A surface that mixes aliphatic side chains with glutamates poses a chemical problem: covering the nonpolar groups also takes water away from the carboxylates between them. The site examined here, on a bacterial DUF2007 domain-containing protein, was of this kind, and the binder was a nanobody of 125 residues. All structures and outcomes came from a structural model, so they are plausible predictions that have not been verified by experiment.

Target sequence: MLERDLKELLAVEGSLEAEIIKSKLESFAIPVLLQYEAVGRIFGITMNGLGKVKIMVPESFLEEARKVLAE

Starting nanobody sequence: QVQLVESGGGVVQTGDSLMLSCTVSGHLSRIITMGWFRQTPRKQREFVAAISDGRDRIIYGNSVKGRFTVSRDNAKNMVYLRMNSLKPEDTAVYFCAVSKLIRGPDGSLILEKYWGQGTQVTVSS

In silico complex, binder last:
């Protein structure tokens, strides 16, 4: 599923929100990769939700992913 | 867009129970999570509990796990926090919070968080 044309769909603060969005997209057969920013991986920052999580999808799925989330 | 109104705060004693309520109104589409945070004057706002829109995921902060319960009433658009075995350390202003997807100025999707004005909980020794 690791394609070279992964694009950022959106970035969110909060790993719970990122996982929920990922699960929703995957239920529509859209592949998703969560990308945690390296600076935000420090224990306290990640635990407090201060670091951003990038929600990445293949470019070919961007429009479909936006439609699913905008329903 | 989204209005959040907390109620149920007050002054109680160590060991007491208390239930907070939050009425959620306005544009409720695309909500991802609802939950609770708390704030004391000397600390950053602390995560307390959250529940997903589908109610299939619930997460608690470590300091409240086993004592607090978050729940929702979908018919009434309310979220609750039941607080048992209260300690003086639980004294704080409690904020209801909602995360939802919105369109940004350029038409992109943004996850936005909405906050209530807070309700004071004071736990005396």
């Amino acid at each position: 599923m690791l394609e070279r044309d992964l694009k950022e769909l959106l970035a969110v603060e909060g790993s719970l929100e990122a996982e929920i969005i990922k699960s929703k997209l995957e239920s529509f057969a859209i592949p998703v990769l969560l990308q945690y920013e390296a600076v935000g991986r420090i224990f306290g920052i990640t635990m407090n939700g201060l670091g951003k999580v990038k929600i990445m999808v293949p470019e070919s799925f961007l429009e479909e992913a936006r439609k699913v989330l905008a329903e | 867009q989204v209005q959040l109104v907390e109620s149920g705060g007050g002054v109680v004693q160590t060991g007491d129970s208390l239930m907070l309520s939050c009425t959620v109104s306005g544009h409720l589409s695309r909500i991802i999570t609802m939950g609770w945070f708390r704030q004391t004057p000397r600390k950053q706002r602390e995560f307390v509990a959250a529940i997903s829109d589908g109610r299939d995921r619930i997460i608690y902060g470590n300091s409240v796990k086993g004592r607090f319960t978050v729940s929702r009433d979908n018919a009434k658009n309310m979220v609750y926090l039941r607080m048992n075995s209260l300690k003086p350390e639980d004294t704080a202003v409690y904020f209801c919070a909602v995360s939802k997807l919105i369109r940004g100025p350029d038409g992109s999707l943004i996850l936005e968080k909405y906050w209530g004005q807070g309700t004071q909980v004071t736990v005396s020794s």

Residues were numbered sequentially along each chain, without an antibody numbering scheme. On the target, one helix presented Leu16, Glu17, Ile20 and Ile21, a neighboring strand supplied Val12 and Glu13, and the C-terminal helix supplied Arg66, Leu69 and Ala70. The nanobody met this surface with all three of its binding loops, CDR1, CDR2 and CDR3. Each design was compared with its parent, the best design up to that point.

The first design placed isoleucine in place of Arg57 in CDR2, with alanine in place of Ser99 and lysine in place of Leu111 in CDR3, and it scored far below the parent. In the parent, Arg57 lay against target Leu16, Ser99 hydrogen-bonded to target Glu17, and Leu111 covered target Val12 and Glu17. The variant could not be placed reliably on the target. Losing a hydroxyl and putting a charge beside a valine were both plausible costs, but their effects could not be separated.

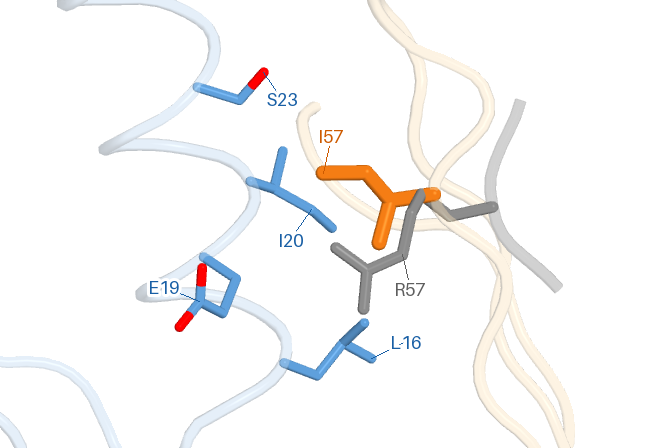
Isoleucine in place of Arg57 near target Leu16, Glu19 and Ile20, with the old side chain in gray, the new one in orange and target residues in blue. In every panel, a dashed line is a polar contact in that particular model; only those that persist from model to model count as bonds in the text.

Serine in place of Ile32 in CDR1 was predicted to be deleterious. The isoleucine had rested on target Glu17 and Ile20, and no dependable binding geometry emerged without it. A small, polar serine probably could not cover the hydrocarbon on this face of the helix.

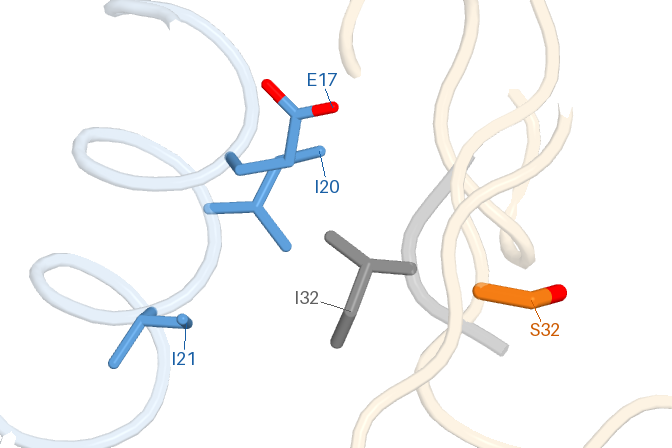
Serine in place of Ile32, with target Glu17, Ile20 and Ile21.

Arginine in place of Lys113 in CDR3 was predicted to be neutral. It preserved the salt bridge to target Glu17 and added a hydrogen bond to the backbone of target Glu13. The guanidinium group can donate in more directions than an amine, but the extra bond brought no evident advantage, and lysine was retained.

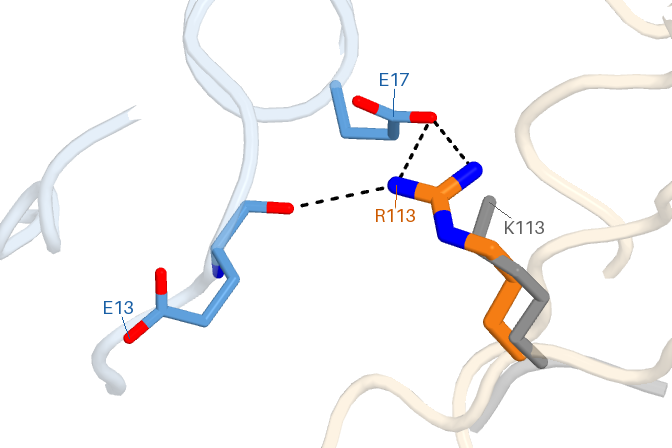
Arginine in place of Lys113, with target Glu13 and Glu17.

With glutamate in place of Arg30 in CDR1, predicted binding was weaker. Arg30 had leaned on target Ala70 and hydrogen-bonded to its backbone, whereas the variant's position was uncertain. The end of a helix exposes carbonyl oxygens that suit a cationic donor. Glutamate could not donate to them and may also have been repelled by target Glu71.

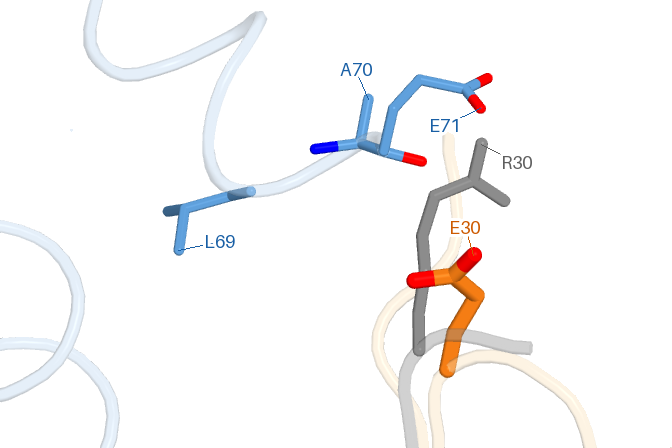
Glutamate in place of Arg30, with target Leu69, Ala70 and Glu71.

A design with valine in place of Thr33 in CDR1, glutamate in place of Ile59 in CDR2 and glutamine in place of Leu101 in CDR3 had much lower predicted affinity. Thr33 had touched target Leu16 and hydrogen-bonded to Glu17, while Ile59 and Leu101 had met target Leu16 and Leu69, respectively. The model found no convincing complex. Valine kept the shape of threonine without its hydroxyl, and the other substitutions set polar groups against leucines, so any of the three could have contributed.

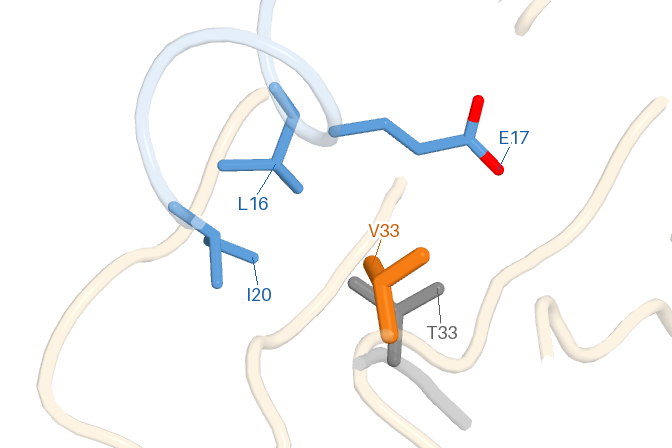
Valine in place of Thr33, with target Leu16, Glu17 and Ile20.

Threonine in place of Ala50 in CDR2, valine in place of Ile59 and arginine in place of Leu109 in CDR3 together scored below the parent. Ala50 had only grazed target Leu16, Ile59 had packed against it, and Leu109 had lain on target Arg66 and Leu69. The new contacts could not be established. Repulsion between the introduced arginine and target Arg66 was one possibility, although the altered side-chain sizes around Leu16 may also have mattered.

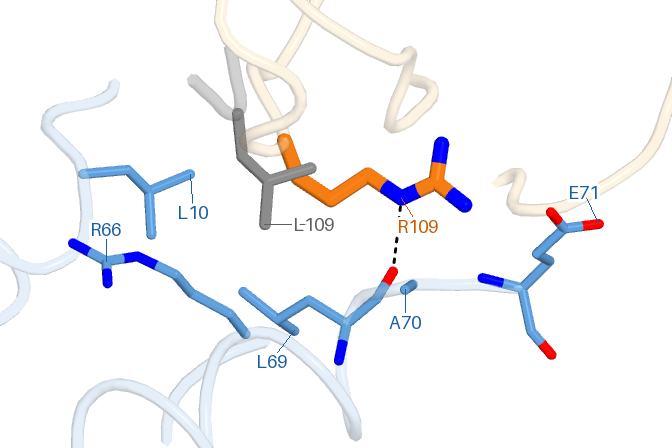
Arginine in place of Leu109, with target Arg66, Leu69 and Ala70.

Isoleucine in place of Leu109 was predicted to be beneficial. It kept the contacts with target Arg66 and Leu69 and also reached Ala70. Because the two side chains are isomers, the gain probably came from shape, with branching nearer the backbone giving a closer fit to the C-terminal helix. This design became the parent.

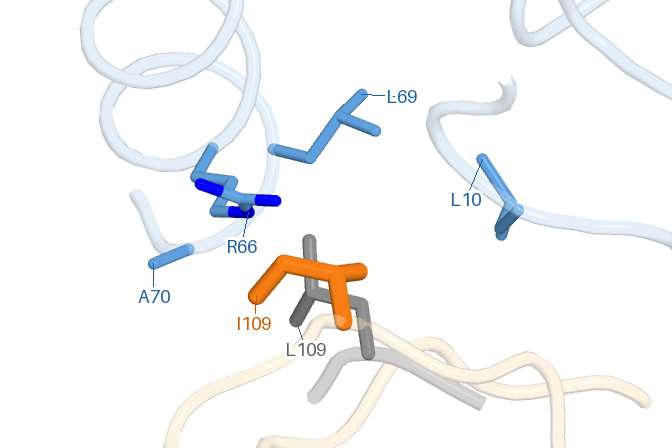
Isoleucine in place of Leu109, with target Arg66, Leu69 and Ala70.

The next design combined leucine in place of Ile32, methionine in place of Leu111 and arginine in place of Lys113, and its predicted binding was stronger. Leu32 touched target Glu17 and Ile21, as the isoleucine did in this parent. Met111 kept target Val12 and Glu17 and extended to Glu13, while Arg113 again added a bond to the Glu13 backbone alongside its salt bridge. Elsewhere, framework Phe47 gained contact with target Asn48, and Arg57 hydrogen-bonded to the backbone of target Glu19. The arginine substitution had been neutral alone in the starting design, but no single change could be credited here. All three were carried forward.

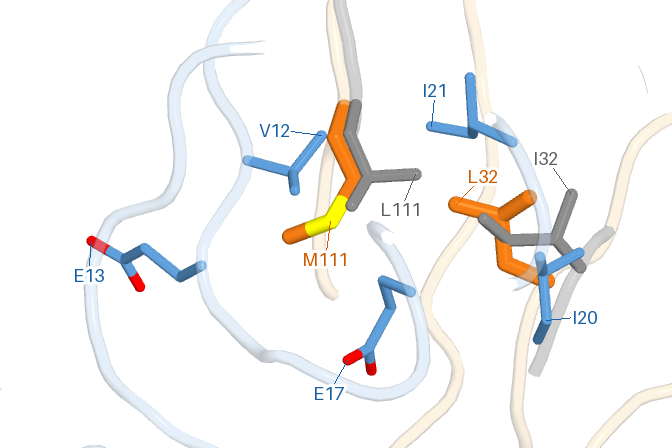
Methionine in place of Leu111 and leucine in place of Ile32, with target Val12, Glu13, Glu17 and Ile21.

Glutamate in place of Met111 was predicted to be strongly deleterious. Methionine had spanned target Val12, Glu13 and Glu17, and the variant had no well-defined binding mode. A carboxylate here would have faced a valine and two like charges, probably paying for both desolvation and repulsion.

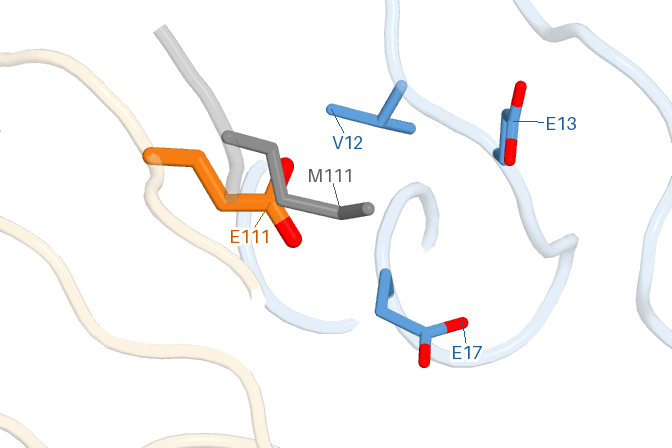
Glutamate in place of Met111, overlaid on the parent's pose, with target Val12, Glu13 and Glu17.

With glycine in place of Leu32, predicted affinity was much lower. The side chain that had covered target Glu17 and Ile21 was gone, and the model could not settle on a complex. Glycine may also have loosened CDR1. Together with the serine result, this suggested that position 32 needed nonpolar bulk.

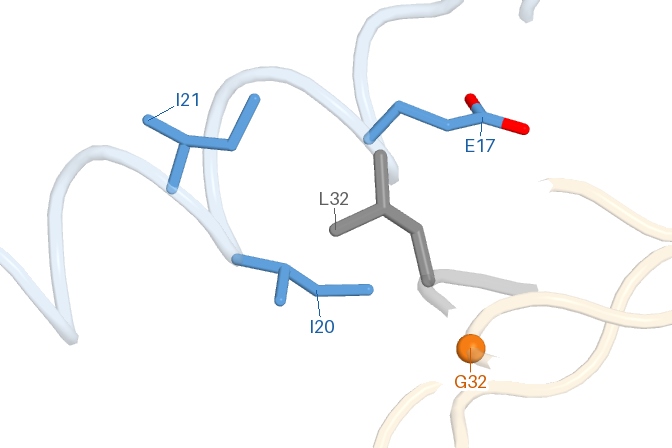
Glycine in place of Leu32, overlaid on the parent's pose, with target Glu17, Ile20 and Ile21.

Phenylalanine in place of Met111 scored above the parent. It contacted the same target residues, Val12, Glu13 and Glu17, so the contacts alone did not explain the gain. A broad, rigid ring may have covered the valine and the glutamate methylenes more effectively than a flexible chain. The improvement came even though Arg57 lost contact with target Glu19 and Ser99 lost its hydrogen bond to Glu17, and this design became the parent.

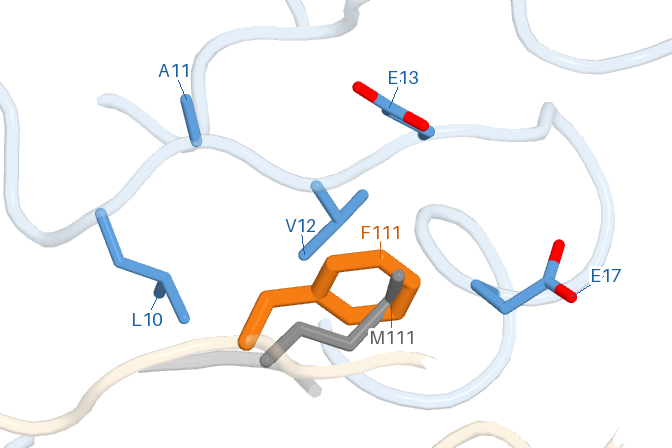
Phenylalanine in place of Met111, with target Val12, Glu13 and Glu17.

Lysine in place of Glu112 in CDR3 left predicted binding essentially unchanged. Neither residue made a persistent contact with the target, which probably explained why a charge reversal mattered so little. The neighboring Arg113 gained a salt bridge to target Glu13, but the substitution was not kept.

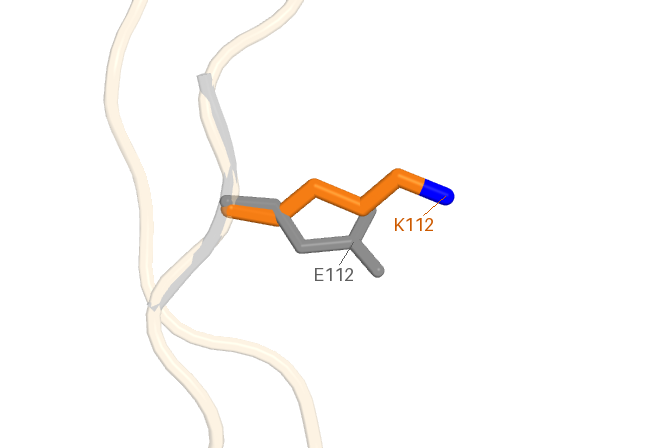
Lysine in place of Glu112, with no target residue close enough to be drawn.

A design with proline in place of Arg30, leucine in place of Gly107 in CDR3 and aspartate in place of Phe111 scored far below the parent. Arg30 had bonded to the backbone of target Ala70 and touched Glu71, Gly107 had brushed target Arg66, and Phe111 had covered the patch around Val12. No trustworthy arrangement was obtained. Aspartate recalled the acidic substitution already tried at 111, but proline also removed a hydrogen-bond donor and leucine may have strained the loop, so the cause remained unassigned.

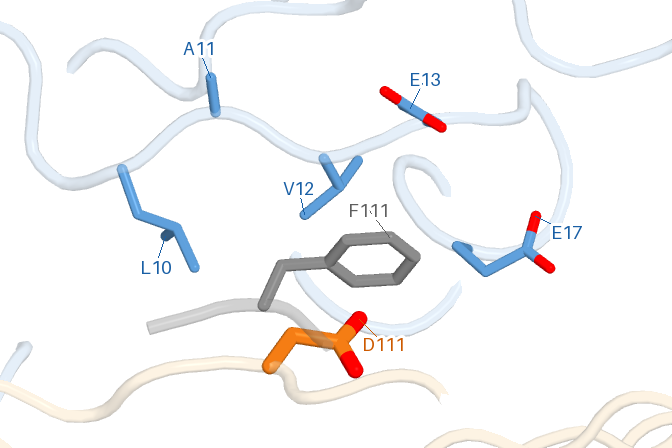
Aspartate in place of Phe111, overlaid on the parent's pose, with target Val12, Glu13 and Glu17.

Valine in place of Ile102 in CDR3 was predicted to be neutral. Neither side chain engaged the target consistently, so removing a methyl group presumably cost little. The salt bridge from Arg113 to target Glu13 appeared again, and the parent was retained.

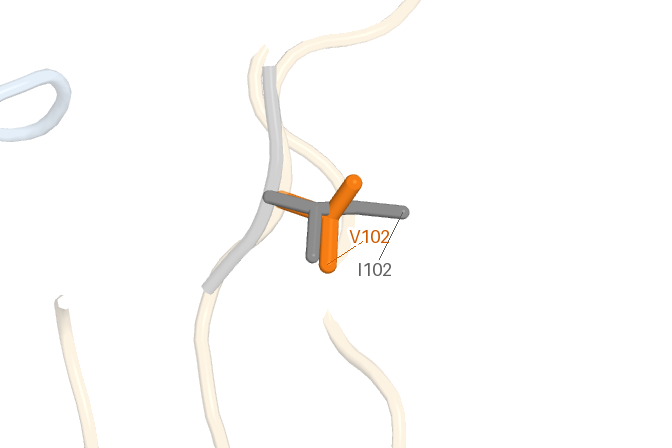
Valine in place of Ile102, with no target residue within drawing range.

With tyrosine in place of Ala50, tryptophan in place of Arg57 and valine in place of Ser99, predicted binding was much weaker. Tyr50 reached target Leu16, Glu17 and Ile20 and hydrogen-bonded to Glu17. Trp57 lay on target Ile20, whereas the arginine had lain on Leu16, and Val99, like the serine, only skimmed Glu17. Nanobody Leu32, Phe47 and Ile109 gained contacts with target Ile20, Leu16 and Leu10, respectively. However, Leu32 lost target Glu17, and Thr33 lost both Leu16 and its hydrogen bond to Glu17. The added bulk appeared to have displaced CDR1 from the helix, at a cost that the new contacts did not repay.

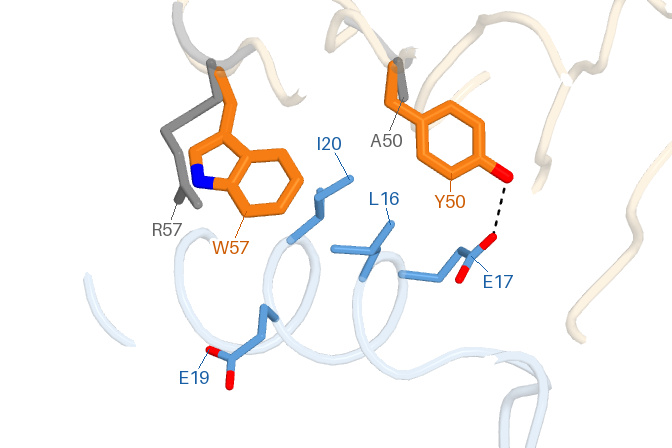
Tryptophan in place of Arg57 and tyrosine in place of Ala50, with the parent overlaid on the new pose beside target Leu16, Glu17, Glu19 and Ile20.

Leucine in place of Gly104 in CDR3 scored about level with the parent and was not kept. The position made no lasting target contact with either residue. Arg113 gained the salt bridge to target Glu13 and Arg30 lost contact with Glu71, with no apparent net effect.

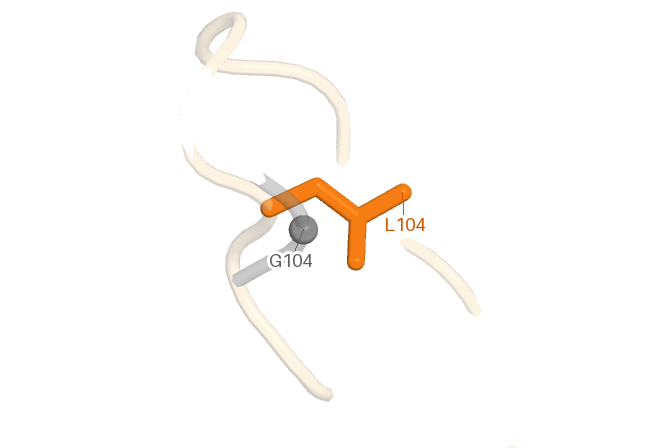
Leucine in place of Gly104, with no target residue near enough to be shown.

The best design overall carried leucine in place of Ile32, isoleucine in place of Leu109, phenylalanine in place of Leu111 and arginine in place of Lys113. It scored far above the starting nanobody, and its interface was modelled with confidence.

Final nanobody sequence: QVQLVESGGGVVQTGDSLMLSCTVSGHLSRILTMGWFRQTPRKQREFVAAISDGRDRIIYGNSVKGRFTVSRDNAKNMVYLRMNSLKPEDTAVYFCAVSKLIRGPDGSIIFERYWGQGTQVTVSS

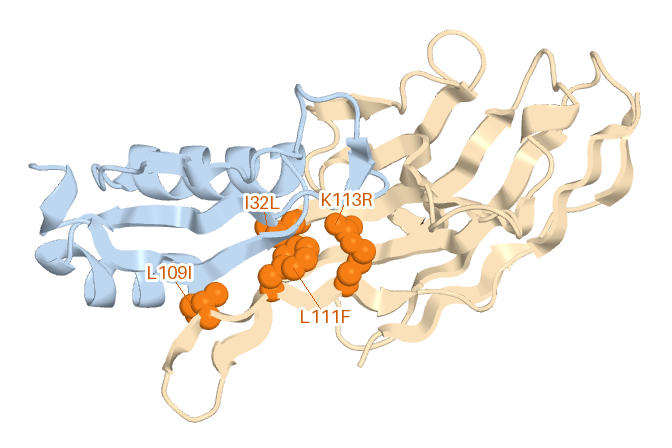
The whole final complex, with the target in pale blue, the nanobody in pale orange and the side chains that differ from the start as orange spheres.

The predictions favored nonpolar cover for this site, with hydrogen-bond donors placed at its acidic groups. Nanobody position 111 suited a large hydrophobe over target Val12, Glu13 and Glu17, with phenylalanine the best tried. Position 32 suited leucine or isoleucine against the helix bearing Glu17, and position 109 favored isoleucine against Arg66, Leu69 and Ala70. Target Glu17 was paired with the Thr33 hydroxyl and with either lysine or arginine at 113, while Arg30 bonded to the backbone of target Ala70.

Further contacts, not tested individually, came from nanobody Arg57 and Ile59 on target Leu16, Ser52 on Ile20, and Leu101 on Ile21 and Leu69. Framework Phe37 and residues 44 to 47 met the target loop from Asn48 to Leu50, partly through backbone hydrogen bonds. The substitutions tried at 102, 104 and 112 made little difference. The predictions disfavored glutamate at 30 or 111 and serine or glycine at 32 and, less conclusively, charges at 59 or 109 and paired bulky aromatics at 50 and 57.